The target is a bacterial ribosomal-protein-alanine N-acetyltransferase.

Target sequence: MGYKLDKDEIKNGYTTEAVKRGIDIIFNDFKLHRIEANIMPKNKPSLKVVEKLGFYNEGIAYKYLKINGKWEDHIHMVLLNDKV

Starting nanobody, numbered sequentially along the chain: DVQLVESGGGLVQAGGSLRLSCAASGFTVSTSQMYWGRQAPGKGREWVSGILGGSALKAYASSVKGRFTISRDNAKNTLYLQMNNLKPEDTALYYCVKLDESGRSTSDDPEKFGYWGQGTQVTVSS

Predicted structure:
Amino acid sequence: MGYKLDKDEIKNGYTTEAVKRGIDIIFNDFKLHRIEANIMPKNKPSLKVVEKLGFYNEGIAYKYLKINGKWEDHIHMVLLNDKV
Amino acid sequence: DVQLVESGGGLVQAGGSLRLSCAASGFTVSTSQMYWGRQAPGKGREWVSGILGGSALKAYASSVKGRFTISRDNAKNTLYLQMNNLKPEDTALYYCVKLDESGRSTSDDPEKFGYWGQGTQVTVSS
């Protein structure tokens, strides 16, 4: 379910800006340290969005979520807040 | 009307686990920006975890060190916080917040533009 939402947002063209605003709130207003995005390897548009925003690949969770009856691998993409 | 009802708190031994729930009404959890906060006796409020509606992004404070996991169940319109390896310093009133994005641009204080639950008490004994 999570990756589908990222995919739909990228297709509509507003996901990068919304994610960027959300990161600002998370890091600067709520002072949280770590943001995680779990993205299927085939979801290249979502990977490109988070990579452009500075997320890095922390590893692969094999068969992480069951989506449409199939267990799908996900890439753990992470962004850290060095100001907290 | 927006309502947030927290449950699942209680007394637990150090090292134990609890799952907090935040049942929401009057809005859709899956498309909302939502957070868990906590307040220990005699201390200021601390933000613990958040989830960015409309995406798979989940955020955490360093203080929970991979021990807490935020999630949601869209069918039940409910936000969760799974808390593992609990420590006495996790003792606090835990509350969920829905961010009111219409008010965000005019305030530096997240408390002034969000909807709040009444909270659920978590007490971790040593």

All structures and outcomes are computed rather than measured, with effects on binding inferred from models of the complex.

P110L, in the binder's CDR3, is predicted to be beneficial and becomes the parent sequence. Proline contacts only target F30, whereas leucine also reaches D29, and binder E101 comes to rest against target I25. The longer nonpolar side chain may cover this end of the target helix more fully.

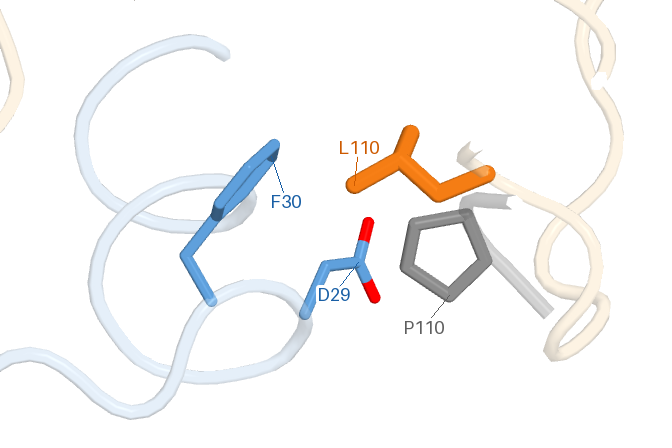
P110L beside target D29 and F30, with the old side chain in gray, the new one in orange and target residues in blue. Here and below, any dashes link polar atoms that lie close in one sampled model; the discussion ignores those that don't recur across predictions.

L52D, in CDR2, brings a large predicted loss and is discarded. Leucine lies against target G22, where the absence of a side chain leaves the helix surface accessible. With aspartate the complex cannot be modelled reliably, plausibly because a charge is costly to bury there.

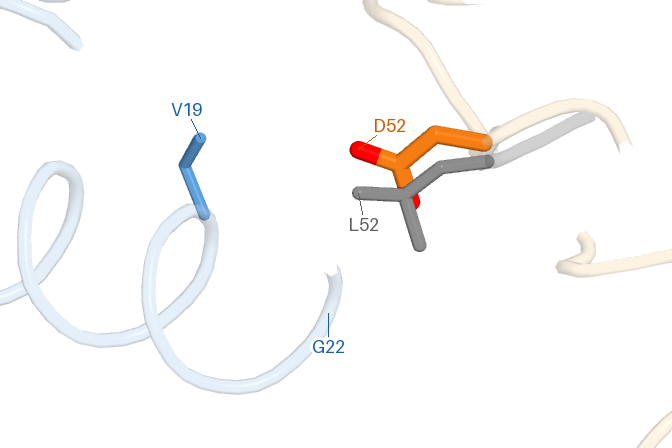
L52D overlaid on the parent pose, near target V19 and G22.

G50P, also in CDR2, ranks far lower and is dropped. Glycine only grazes target L32, while proline contacts both F30 and L32, but the binder shifts. Its Y35 loses target I26 and L32, and its Y60 loses a backbone hydrogen bond to target H33. The rigid ring probably displaces more valuable interactions than it adds.

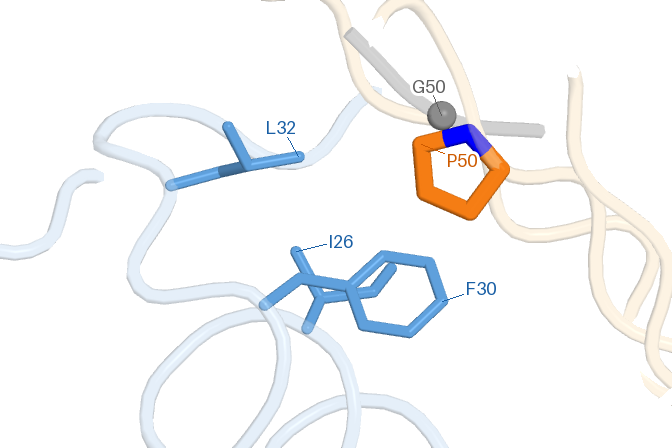
G50P with target I26, F30 and L32.

The CDR2 mutation S55M is expected to help, and it joins P110L in the parent sequence. Serine scarcely reaches target V19, whereas methionine lies against V19, S46 and V49. Its long, flexible side chain seems well suited to this largely nonpolar helical patch. Binder Q33 also gains a hydrogen bond to the backbone of target G22.

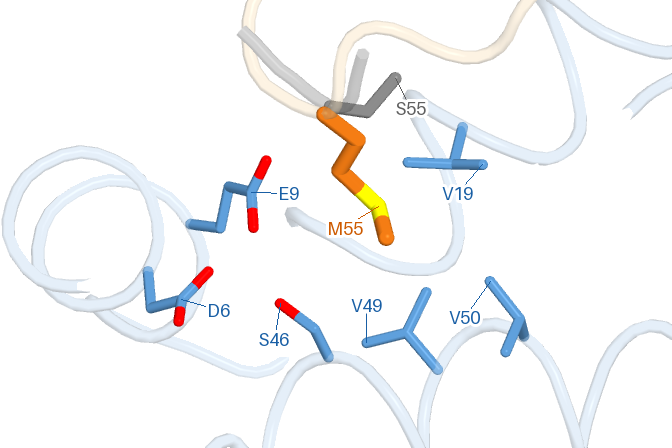
S55M among target residues including V19, S46, V49 and V50.

Y35W, in CDR1, is predicted to be strongly deleterious and is not kept. Tyrosine spans target I26, F30 and L32, and tryptophan retains only F30 and L32. Binder Q33 loses its hydrogen bond, and M55 parts from target S46 and V49. The larger ring apparently fits this hydrophobic cluster poorly enough to disturb distant contacts.

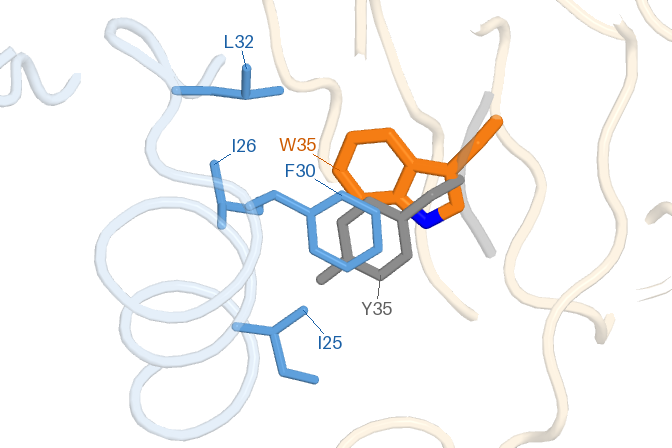
Y35W with target I25, I26, F30 and L32.

A large predicted loss follows A59I in CDR2, so alanine stays. Its methyl group sits against target I26 and L32, and the isoleucine design has no dependable binding orientation. Both residues are hydrophobic, which suggests that the branched side chain simply lacks room.

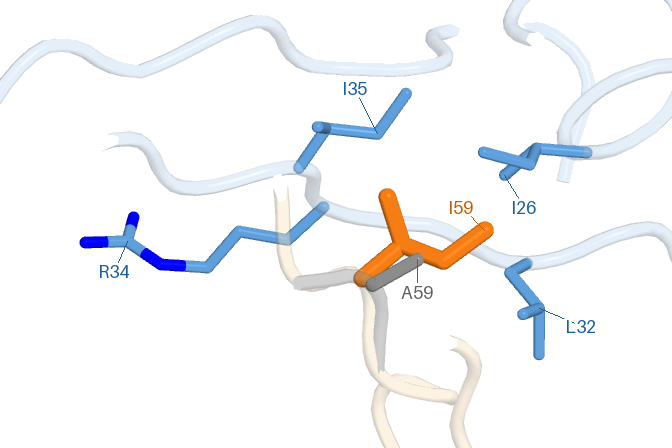
A59I superposed on the parent pose, with target I26, L32, R34 and I35.

S105D, in CDR3, is predicted to be neutral, leaving the parent sequence unchanged. Serine only brushes target D29, and aspartate makes no persistent contact, so the new charge is probably accommodated in solvent. Binder M55 loses target V49 without evident cost.

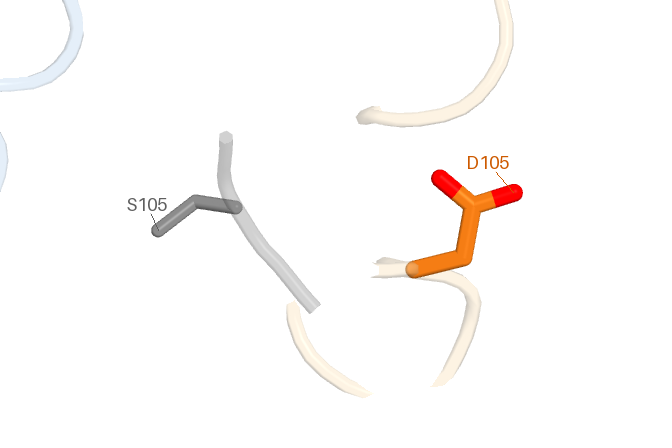
S105D with the parent binder overlaid on the new pose and no target residue close enough to draw.

Y35V ranks lower and is set aside. Valine keeps target F30 but gives up the tyrosine's contacts with I26 and L32. The binder shifts, losing the Q33 hydrogen bond and the M55 contacts with target S46 and V49, while M55 forms a backbone hydrogen bond to target Y14. Valine is hydrophobic but seems too short to span the cluster.

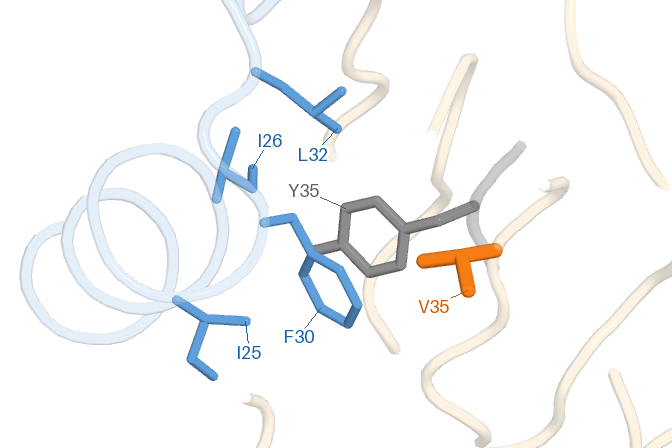
Y35V with target I25, I26, F30 and L32.

L52M makes no appreciable predicted difference and is not carried forward. Methionine touches target V19 and G22, as leucine does in the current parent sequence, although binder M55 loses target V49. Considered alongside L52D, this suggests that nonpolar character matters more here than exact shape.

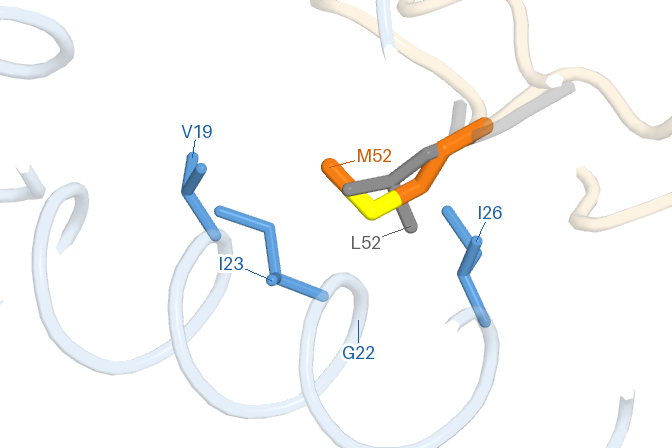
L52M with target V19, G22, I23 and I26.

M55G is expected to hurt considerably, and methionine is retained. Glycine has no side chain with which to cover target V19, S46 and V49, and the hydrogen bond from binder Q33 disappears too. This reverses what S55M gained and supports the inference that the patch needs a substantial side chain.

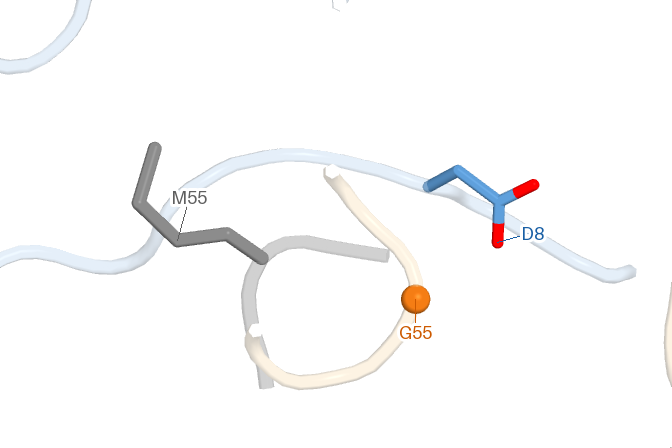
M55G near target D8, with the parent binder overlaid on the new pose.

Y35M gives a predicted loss and is discarded. Like valine, methionine holds target F30 but not I26 or L32. The binder again shifts, its Q33 hydrogen bond breaks, and its M55 trades target S46 and V49 for Y14. A longer flexible chain appears unable to replace the flat tyrosine ring.

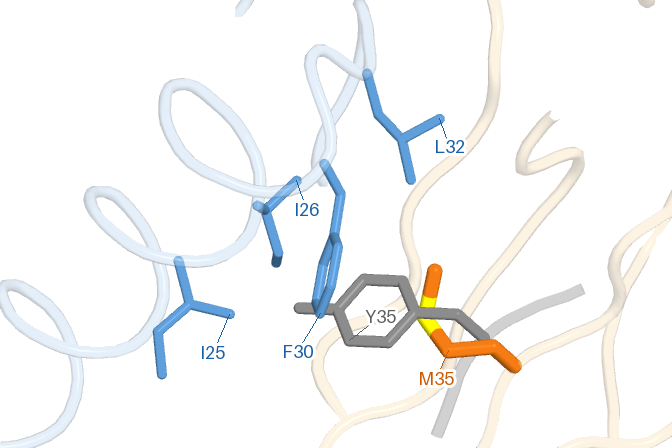
Y35M with target I25, I26, F30 and L32.

The CDR2 mutation G54I ranks level with the parent sequence and is not adopted. Glycine has no lasting contact, while isoleucine reaches target V19. That residue is already touched by binder L52 and M55, so further coverage may add little.

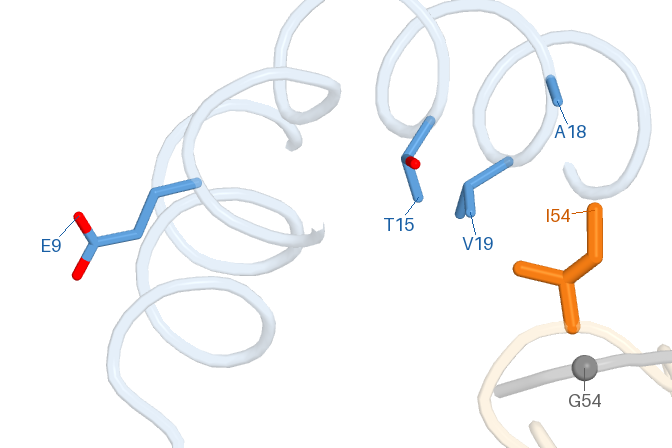
G54I with target E9, T15, A18 and V19.

Q33N, in CDR1, is predicted to be deleterious, so glutamine remains. Asparagine has the same amide on a chain one methylene shorter, and it presumably cannot reach the backbone of target G22, to which glutamine hydrogen bonds. Binder Y35 also loses target I26 and L32, and M55 loses target S46, suggesting that the bond helps seat the binder.

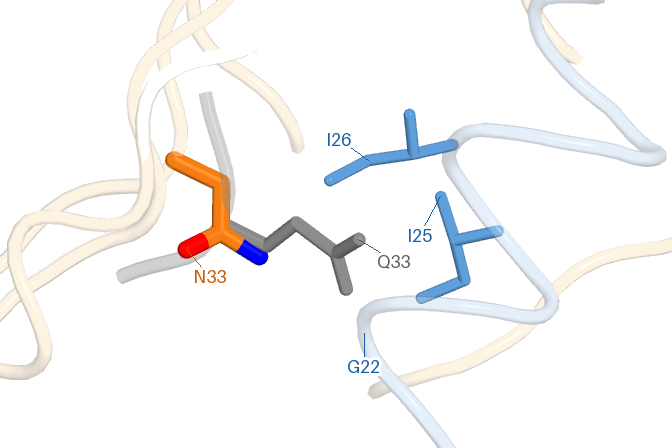
Q33N with target G22, I25 and I26.

M55D ranks far below the parent sequence and is dropped. The methionine's contacts with target V19, S46 and V49 vanish, aspartate finds no stable partner, and the binder docks differently. A short, charged side chain is probably a poor match for a patch lined with valines.

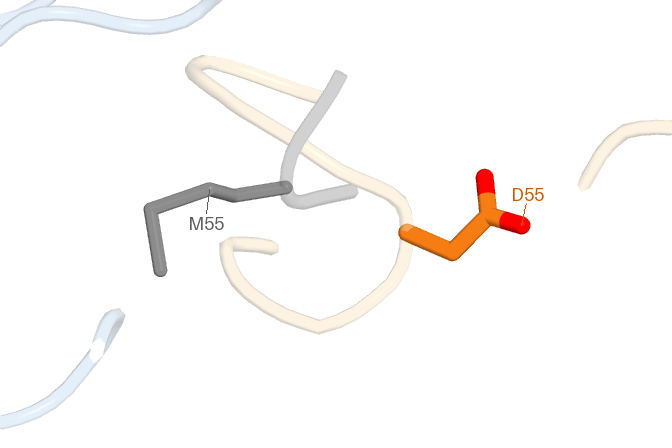
M55D with the parent binder overlaid on the new pose and no target residue within drawing distance.

With Y35E the predicted loss is large, and the mutation is not kept. No trustworthy arrangement of the complex emerges once glutamate replaces the ring that covers target I26, F30 and L32. These nonpolar residues offer nothing to compensate a buried carboxylate, which is the likely cause.

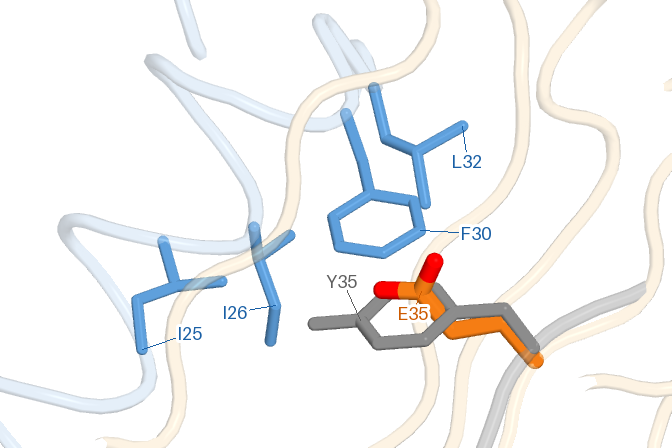
Y35E placed on the parent pose, with target I25, I26, F30 and L32.

Y35D is also predicted to be strongly deleterious and is discarded. The binder's placement is again uncertain, so no new contacts can be assigned. Aspartate brings the same charge with even less reach across target I26, F30 and L32. Taken together, the mutations at this position suggest requirements for both shape and absence of negative charge.

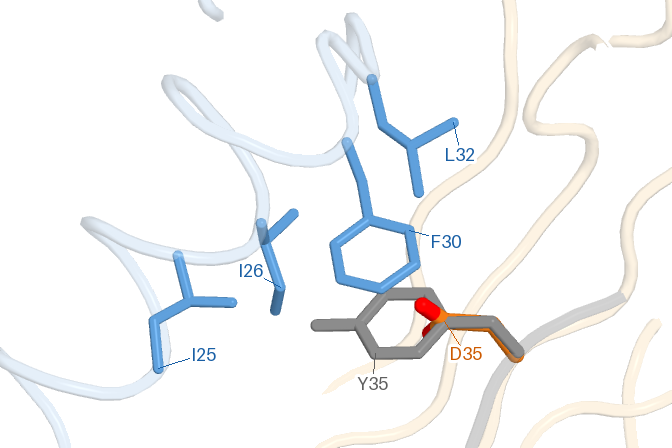
Y35D placed on the parent pose, with target I25, I26, F30 and L32.

L57F, in CDR2, is expected to hurt substantially, and leucine stays. Leucine contacts target I23, I35 and A37, whereas phenylalanine loses I23, keeps I35 and A37, and adds V19, V50 and F55. These wider hydrophobic contacts do not explain the result, although the ring may be too bulky for the site.

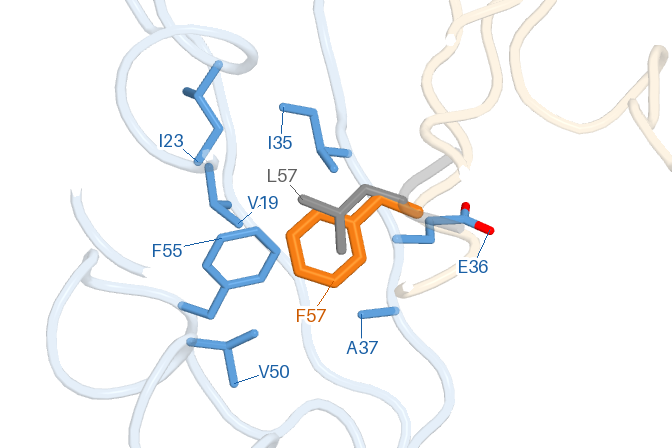
L57F among target residues including V19, I23, I35, A37, V50 and F55.

S107T, in CDR3, has a neutral predicted effect and is not taken up. Threonine rests against target D29, which serine only skims. An extra methyl group beside a charged residue probably contributes little.

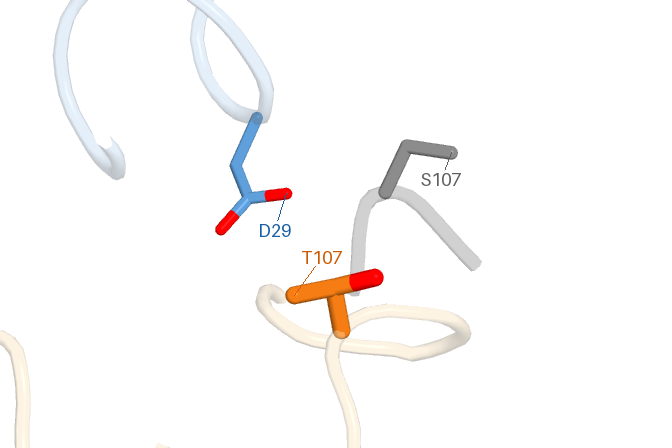
S107T near target D29, with the parent binder overlaid on the new pose.

The best design overall is therefore S55M+P110L, which ranks far above the starting nanobody and has a confidently predicted interface.

Final sequence: DVQLVESGGGLVQAGGSLRLSCAASGFTVSTSQMYWGRQAPGKGREWVSGILGGMALKAYASSVKGRFTISRDNAKNTLYLQMNNLKPEDTALYYCVKLDESGRSTSDDLEKFGYWGQGTQVTVSS

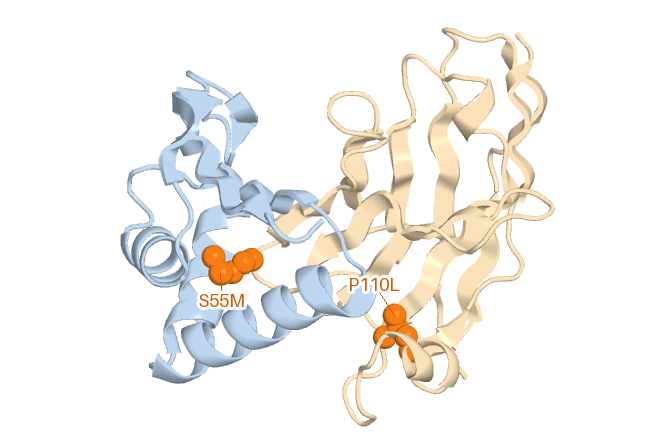
The final complex, with the target in pale blue, the binder in pale orange and the mutated side chains as orange spheres.

The predictions favor a binder that covers the target's hydrophobic surface with side chains of closely matched size. At target I26, F30 and L32, they favor tyrosine at binder position 35, with a small alanine at 59 and glycine at 50. Binder W47 and L110 also cover F30, with leucine preferred to proline at 110. Toward the other end of that helix, binder position 52 accepts leucine or methionine against target V19 and G22, and methionine at 55 extends the interface to target S46 and V49. Leucine is favored over phenylalanine at binder position 57, against target I23, I35 and A37.

The polar contacts in the model rely on the target's backbone. Glutamine at binder position 33 has the length to reach target G22, while the backbones of binder K58 and Y60 hydrogen bond to the target strand at E36, H33 and R34, a pairing that is probably worth preserving.

The mutations tried at binder positions 54, 105 and 107 make little predicted difference. The predictions disfavor acidic residues at 35, 52 and 55, glycine at 55, a shorter amide at 33, smaller or larger replacements for Y35, and added bulk at 50, 57 and 59, even where that bulk creates new contacts.